Biochemist: The target is HsaB, the reductase subunit of a flavin-dependent monooxygenase from Actinomycetes.

Target sequence: MLTTPPPVTDPAELRRAYGCFPSGVAALCALGGDGVPIGMAVSSFTSVSLAPPLVSACVQDVSSTWPRLRARDRIGVSILAEGHGDACIALSRKHGDRFAGIGWDATADGAVFVHGAAAWLDCVVHDEVTAGDHTIVVFRIAGAVADAGIEPLVFHGSRFRPLSIG

Starting minibinder: MIEIEDVENKYYIYVLEGSYVAQFVYDKETGELSLDLDQNDGDVPFNQFFTEEELVEKLKEKVKKEIKKYESQ

Computed backbone of the complex, before any changes:
């Protein structure tokens, strides 16, 4: 008989448990009204549906960046590649220019994509669901380009890990 | 790579050393250096999954050296 796991009493224990689950990293990016790119990195990207084509990401309710992205008509989602560790860190800066040193382009509709990503998903917000201290944002994909030959950026245990060449 | 953002009374420090990723905050007033657990912008939880005290202390020592270099400029 399996003993019931103990109740969670320490946020550090929760963080350790979450860290056992490896993730990719997605960049959520768009042009601001002033033509300056806006972006943030998330490790919570998940596919949701094929019909309609939906993906999701979780954003903190206190994010100062998400309200600016939410105001845009189009949001580009880039699935970051193995070589994008620097881009991931740049997109996580609190005050500096998040796009300094990042290769990026915008579409006519204002989606922004990171150069060399494994996939580019041209998205609109479909739904938002409040979930504790985060909001689950569901995006509908209007267009997509992907290259399965590009190795992903993998985040696990506070590390960017390469995939095995097995 | 260790990058320092110098903002008001704090430094925010971003670390990519080997495969390890971390974020620290340094309080200029108290001299305290700690893992930055304030996730108010950006949603990759660089520090939320550190479980190894020895690793954190090794990274802190590297960060302290970089802060000294930064302040000596």

Structural biologist: Every structure and binding outcome here is a computational prediction, and none comes from an assay.

Biochemist: If the binder takes methionine 1 to glutamine, glutamate 5 to tryptophan and glutamine 48 to arginine, is the complex more or less stable?

Structural biologist: About equally stable, by prediction, so the starting design remains our reference. Trp5 lies against the target's Arg93, His95 and Gly96, perhaps offsetting the glutamate's lost hydrogen bonds to that loop's backbone. Gln1 lets go of target Ile89, and Arg48 only grazes target Arg15.

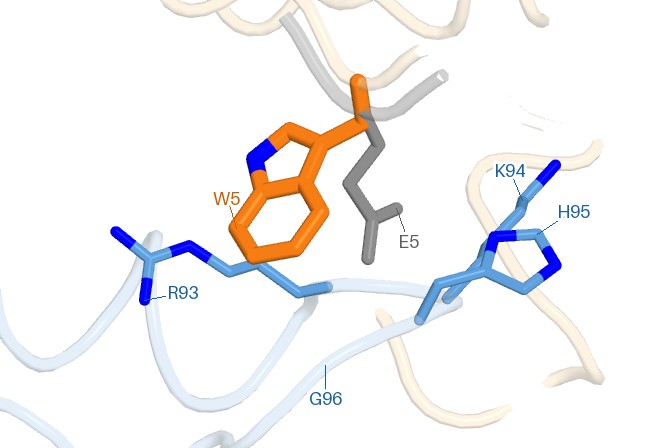
Glutamate 5 to tryptophan beside target Arg93 through Gly96, with the old side chain gray, the new orange and the target blue. Here and below, any dashes link polar atoms that lie close in one sampled model; only those that persist from model to model count as bonds in the text.

Biochemist: Is the target bound less tightly after valine 7 to asparagine and phenylalanine 49 to glutamate?

Structural biologist: No, more tightly in the model, and this mutant becomes the reference. Asn7 keeps valine's contact with target His95 and adds a hydrogen bond. Glu49 rests on target Gly19, whereas the phenylalanine met Arg15 and Tyr18. Polar groups may suit both spots, but their contributions can't be separated.

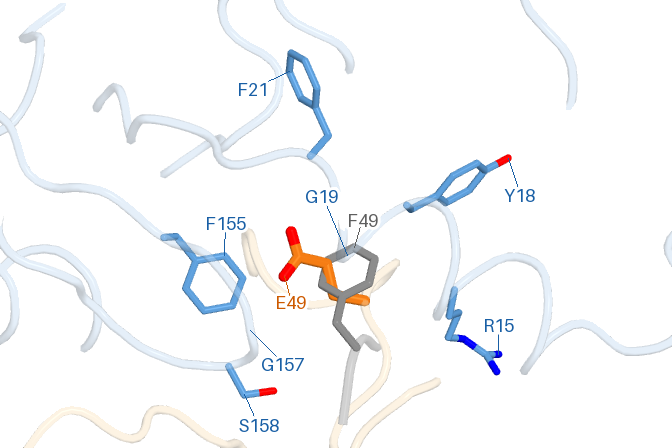
Phenylalanine 49 to glutamate, with target Arg15, Tyr18 and Gly19.

Biochemist: Are glutamine 23 to tyrosine and asparagine 47 to aspartate likely to reinforce the interaction?

Structural biologist: No, they are predicted to undermine it. Both original residues hardly reach the target, while Tyr23 meets its Ile89 and hydrogen-bonds to its Ser92, and Asp47 leans on its Arg15. These added contacts don't explain the loss.

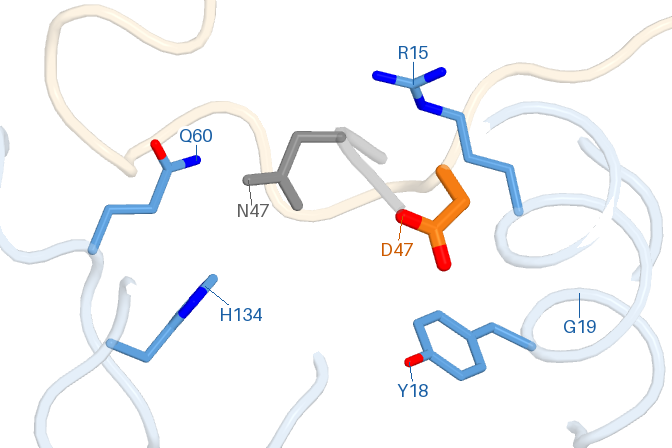
Asparagine 47 to aspartate, with target Arg15 and Gln60.

Biochemist: With tyrosine 14 to glutamine, glutamine 39 to aspartate and valine 44 to asparagine, is the complex more or less stable?

Structural biologist: More stable, as computed, and all three carry forward. Asp39 gains a salt bridge to target Lys94, a plausible contributor. Gln14 hydrogen-bonds to the target backbone at Ile89 instead of Lys94, and touches its Ser92 instead of Arg93. Binder position 44 makes little contact either way.

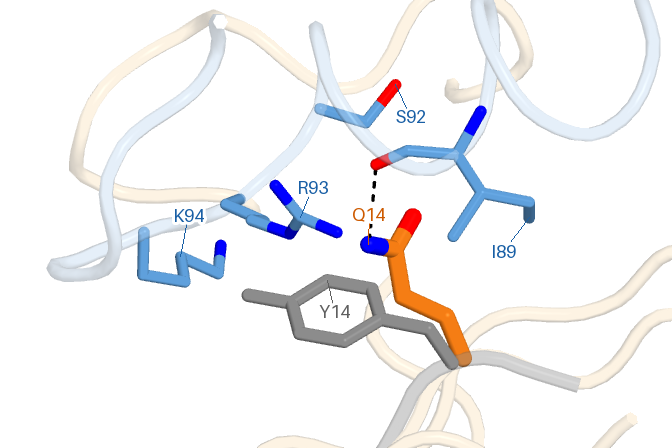
Tyrosine 14 to glutamine, with target Ile89, Ser92, Arg93 and Lys94.

Biochemist: Does binding loosen after serine 19 to asparagine and phenylalanine 50 to histidine?

Structural biologist: No, predicted binding is about as tight, and the reference stands. Asn19 adds a hydrogen bond to the backbone of target Phe160. His50 bonds to target Ser158 but gives up the phenylalanine's hold on Arg15 and Arg16, so gain and loss may cancel.

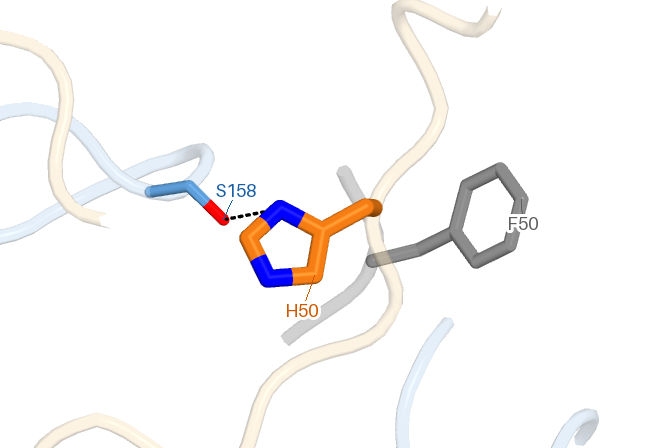
Phenylalanine 50 to histidine near target Ser158, with the old binder laid onto the new pose.

Biochemist: Should tyrosine 12 to tryptophan and phenylalanine 50 to methionine strengthen the interaction?

Structural biologist: No, it is expected to stay much the same. Trp12 keeps target Lys94 but loses His95, and Met50 only brushes target Arg15 and Ser158. New contacts from binder Glu49, including a hydrogen bond to target Ser43, may compensate.

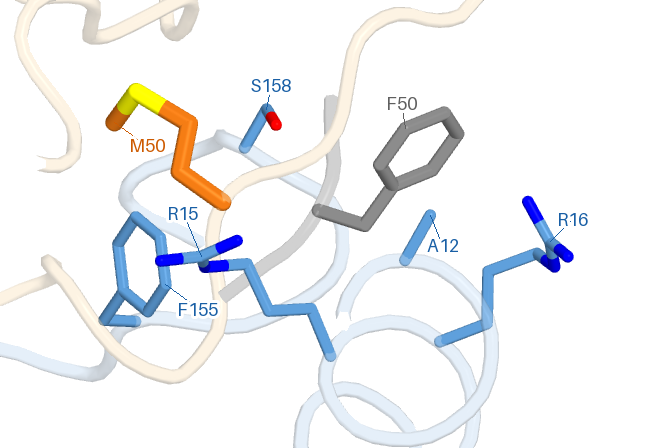
Phenylalanine 50 to methionine, with target Arg15, Arg16 and Ser158.

Biochemist: Do valine 21 to phenylalanine and aspartate 36 to methionine make the complex more or less stable?

Structural biologist: Modelled stability is about equal. Phe21 keeps the backbone bond to target Ser158 and reaches its Cys88 and Ile89, but binder Phe46 loses touch with that cysteine. Met36 trades a salt bridge with target Lys94 for simple packing, so contacts seem merely redistributed.

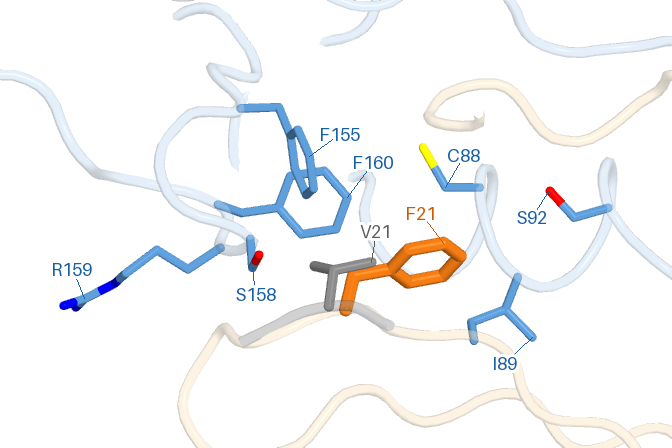
Valine 21 to phenylalanine, with target Cys88, Ile89 and Phe160.

Biochemist: Is the target held less tightly after glutamate 5 to tyrosine, leucine 16 to threonine and asparagine 44 to tyrosine?

Structural biologist: Yes, far less tightly in the prediction, and the binder shifts. Tyr5 loses the hydrogen bonds to the target backbone, though tryptophan's tolerance there suggests other causes. The smaller, more polar Thr16 keeps target Ile89 but loses Gly85 and Phe160, possibly exposing a hydrophobic patch. Tyr44 finds no lasting partner.

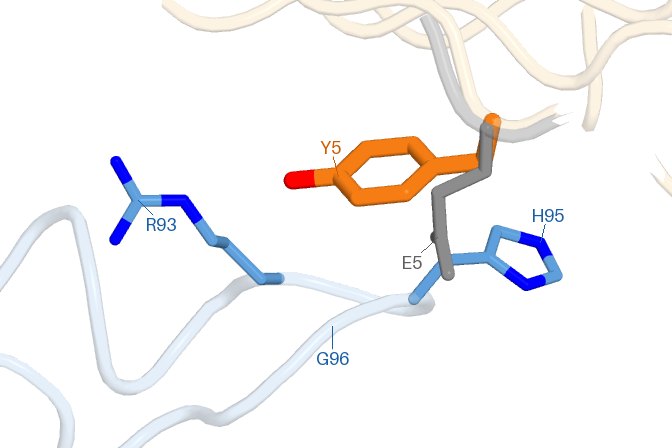
Glutamate 5 to tyrosine near target Arg93, His95 and Gly96, with the old binder laid onto the new pose.

Biochemist: Is the interaction likely to be reinforced by aspartate 43 to serine and glutamate 49 to aspartate?

Structural biologist: No, the model has it greatly undermined. Asp43 hydrogen-bonds to the target's Ser63 and Thr65 and pairs with its Arg98, whereas neutral Ser43 only touches target Val42. Asp49 still meets target Phe155, so the missing carboxylate at binder position 43 is the likelier cause.

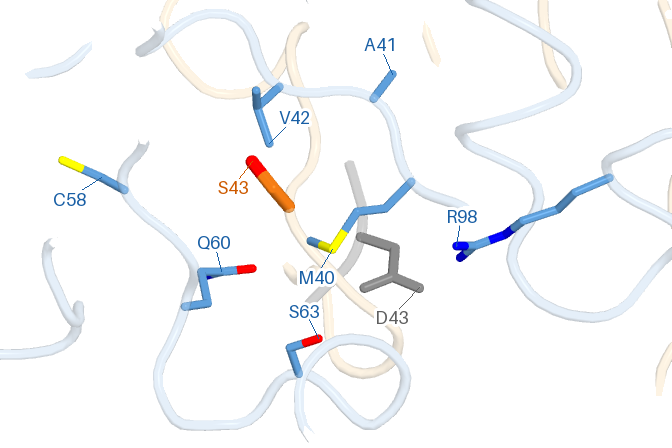
Aspartate 43 to serine, with target Val42, Ser63 and Arg98.

Biochemist: If serine 19 to tyrosine, leucine 37 to glutamine and aspartate 43 to histidine go in, is the complex more or less stable?

Structural biologist: Far less stable, by prediction, with the binder displaced. His43 keeps none of the aspartate's polar network, again suggesting a need for negative charge. But Tyr19 also loses hydrogen bonds to target Arg159 and Phe160, and Gln37 leaves target Arg15.

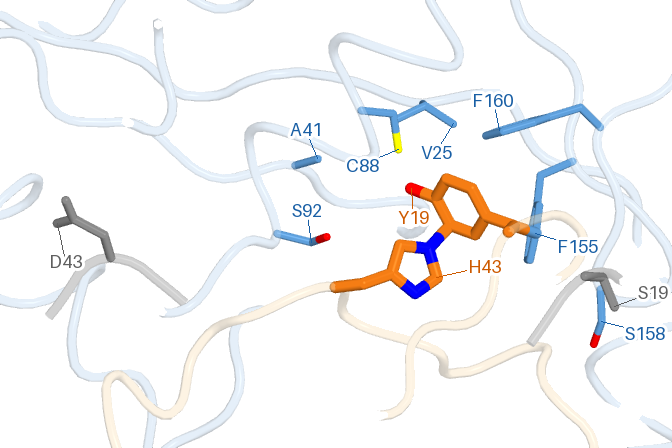
Aspartate 43 to histidine and serine 19 to tyrosine, with target Ala41, Phe155 and Phe160 and the old binder laid onto the new pose.

Biochemist: Does binding loosen after glutamate 5 to arginine, leucine 37 to valine and phenylalanine 46 to leucine?

Structural biologist: Yes, predicted binding is far weaker, and the binder's placement is too uncertain to read contacts. In the reference, Phe46 nestles among the target's Val25, Ser43, Cys88, Phe155 and Phe160. Leucine may underfill that pocket, while Arg5 could repel target Arg93 and Lys94.

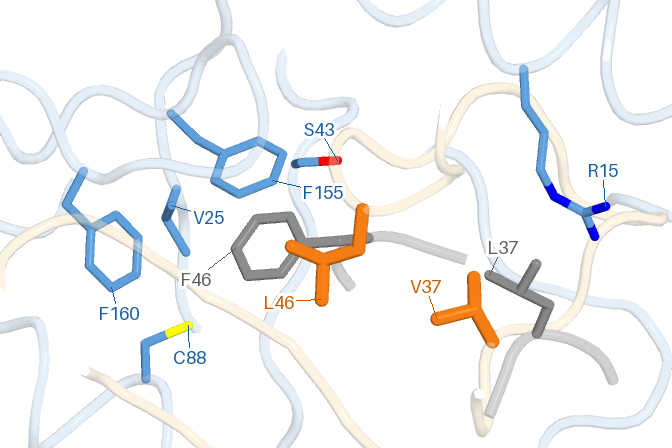
Phenylalanine 46 to leucine and leucine 37 to valine, laid onto the reference pose, with target Arg15, Val25 and Phe155.

Biochemist: Are glutamine 14 to tyrosine and phenylalanine 50 to glutamate likely to reinforce the interaction?

Structural biologist: No, the prediction leaves it about as is. Tyr14 recovers its bond to the backbone of target Lys94, and Glu50 preserves the contacts with target Arg15 and Arg16, though not Ser158. This hints that Gln14 is not essential to the earlier gain.

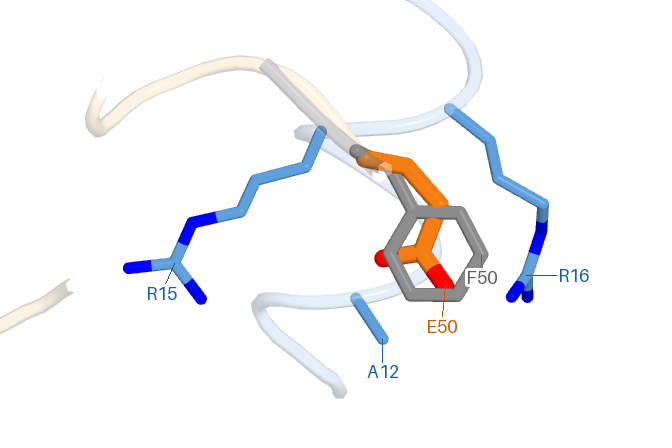
Phenylalanine 50 to glutamate, with target Ala12, Arg15 and Arg16.

Biochemist: With valine 15 to isoleucine, asparagine 40 to methionine and phenylalanine 46 to tryptophan, does stability rise or fall?

Structural biologist: Computed stability falls sharply. Trp46 occupies the pocket and hydrogen-bonds to target Ser92, but the binder moves and its Asp43 loses target Ser63. The larger ring may be responsible, although Met40 also settles against target Gln60. Ile15 makes no consistent contact.

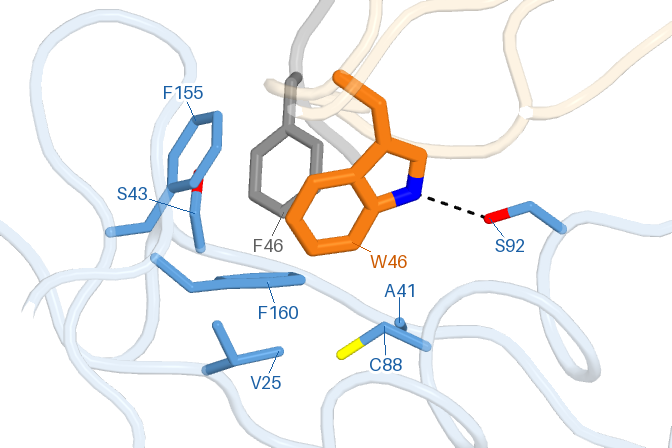
Phenylalanine 46 to tryptophan, with target Val25, Cys88, Ser92, Phe155 and Phe160.

Biochemist: Is the target bound less tightly after glutamate 5 to methionine and threonine 51 to isoleucine?

Structural biologist: Yes, less tightly in the model. Met5 touches target Arg93 without bonding to the neighbouring backbone, and Ile51 rests on target Ser158 without threonine's hydrogen bond. Both replace polar interactions with nonpolar contact, and either could be costly.

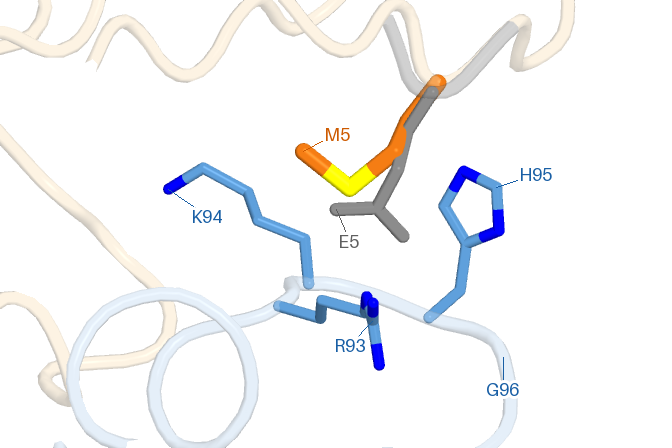
Glutamate 5 to methionine, with target Arg93 through Gly96.

Biochemist: Should proline 45 to glutamate and phenylalanine 50 to aspartate strengthen the interaction?

Structural biologist: No, they are expected to weaken it. Glu45 retains target Val42 and Ser43 but loses Ala41, and Asp50 only skims target Arg16 and Ser158. Binder Phe46 also loses target Phe160, so proline's rigidity may help position this loop.

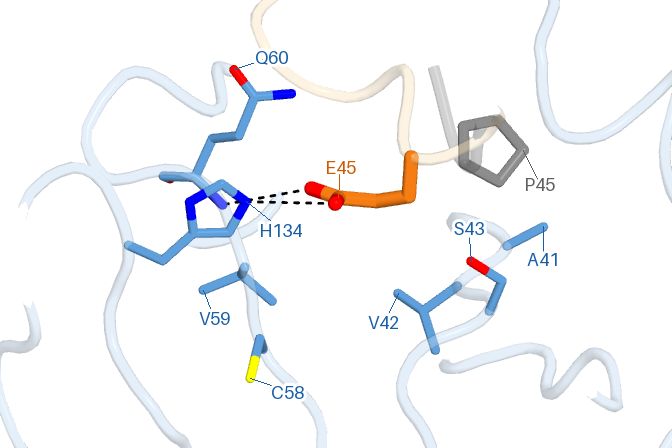
Proline 45 to glutamate, with target Ala41, Val42 and Ser43.

Biochemist: Do tyrosine 20 to tryptophan and glycine 42 to leucine make the complex more or less stable?

Structural biologist: Far less stable, as predicted, and no reliable arrangement emerges. In the reference, Tyr20 hydrogen-bonds to target Arg159, and Gly42 lies near target Gln60, Val62 and Ser63. Leucine might crowd that spot or restrict the backbone, but losing the tyrosine hydroxyl could matter too.

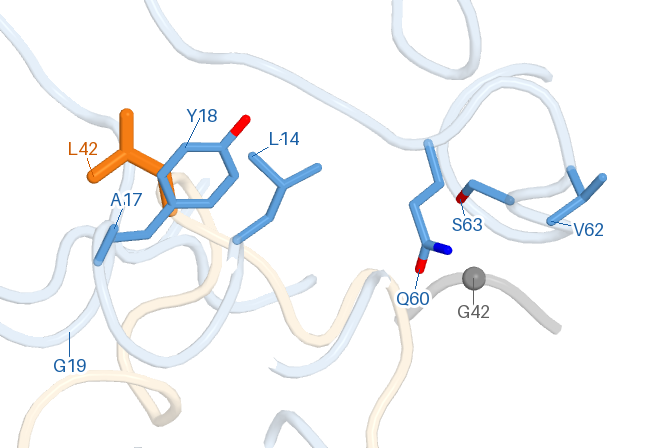
Glycine 42 to leucine, laid onto the reference pose, with target Gln60, Val62 and Ser63.

Biochemist: Does binding loosen after phenylalanine 50 to histidine and threonine 51 to tyrosine?

Structural biologist: No, predicted binding tightens, making this mutant the reference. His50 still lies against target Arg15 and Arg16, and Tyr51 swaps a hydrogen bond to target Ser158 for packing. The binder backbone gains bonds to target Ser64 and Gln60. Since the earlier His50 mutant shows no gain, Tyr51 or the pairing may be what counts.

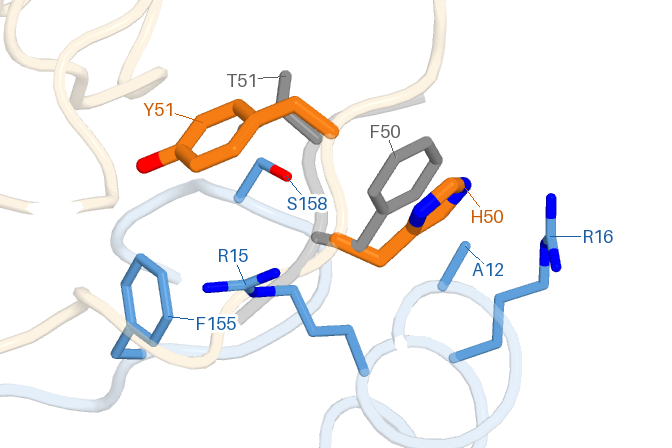
Phenylalanine 50 to histidine and threonine 51 to tyrosine, with target Arg15, Arg16 and Ser158.

Biochemist: Are histidine 50 to phenylalanine and tyrosine 51 to isoleucine likely to reinforce the interaction?

Structural biologist: No, they are predicted to undermine it severely. Phe50 keeps histidine's contacts and adds target Ala12, while Ile51 scarcely reaches target Ser158. Tyrosine's broad ring may fit better there, but these small changes don't explain so large a drop.

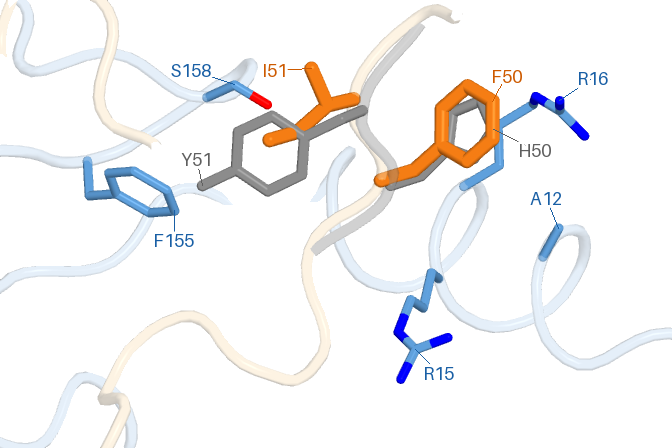
Histidine 50 to phenylalanine and tyrosine 51 to isoleucine, with target Ala12, Arg15, Arg16 and Ser158.

Biochemist: With aspartate 43 to tyrosine and histidine 50 to phenylalanine, is the complex more or less stable?

Structural biologist: Far less stable in the model. Tyr43 lies against target His134, abandoning the bonds to its Ser63, Thr65 and Arg98, and Phe50 loses the backbone bond to target Ser158. Every mutant replacing Asp43 fares badly, which implicates that residue, although it never changes alone.

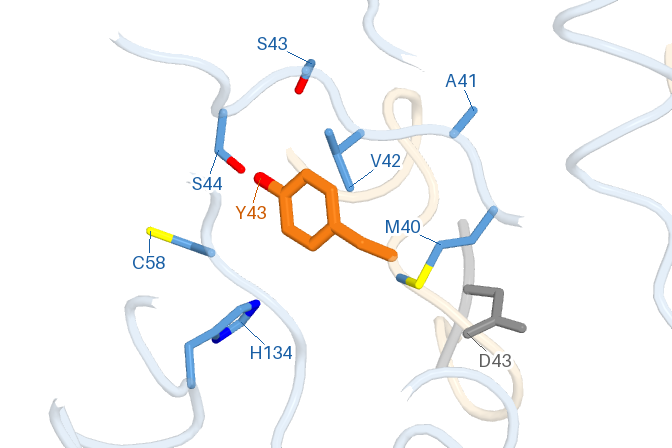
Aspartate 43 to tyrosine, with target Val42, Ser43 and His134.

Biochemist: Which design is best overall?

Structural biologist: The one carrying Asn7, Gln14, Asp39, Asn44, Glu49, His50 and Tyr51. Its predicted binding is far better than the starting design's, with a confidently modelled interface.

Final sequence: MIEIEDNENKYYIQVLEGSYVAQFVYDKETGELSLDLDDNDGDNPFNQEHYEEELVEKLKEKVKKEIKKYESQ

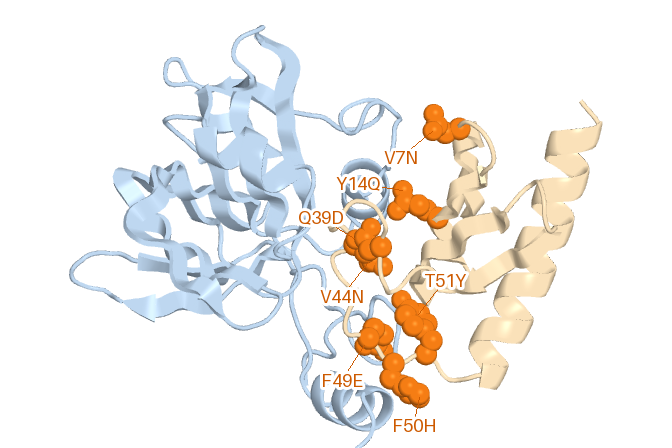
The whole final complex, with the target pale blue, the binder pale orange and side chains that differ from the start as orange spheres.

Biochemist: What does this target want from a binder?

Structural biologist: The predictions favor an acidic loop beside a hydrophobic anchor, though these roles are inferred from combined mutations. Binder Asp43 engages target Ser63, Thr65 and Arg98, while binder Asp36, Asp39 and Asp41 pair with target Lys94. Binder Phe46 fills the pocket lined by target Val25, Cys88, Phe155 and Phe160, with binder Leu16 covering the adjoining hydrophobic surface.

They also favor binder His50 with Tyr51 against target Arg15, Arg16 and Ser158, and backbone pairing from binder positions 19 and 21 to target Phe160 and Ser158. Binder Glu5 bonds to the target backbone around His95, although tryptophan is tolerated in one mutant, and binder positions 12, 14, 21 and 50 accept some variety.

In the binder, the predictions argue against removing the charge at 43, resizing Phe46, adding bulk at Gly42, replacing Pro45, shortening Leu16 or putting isoleucine at 51.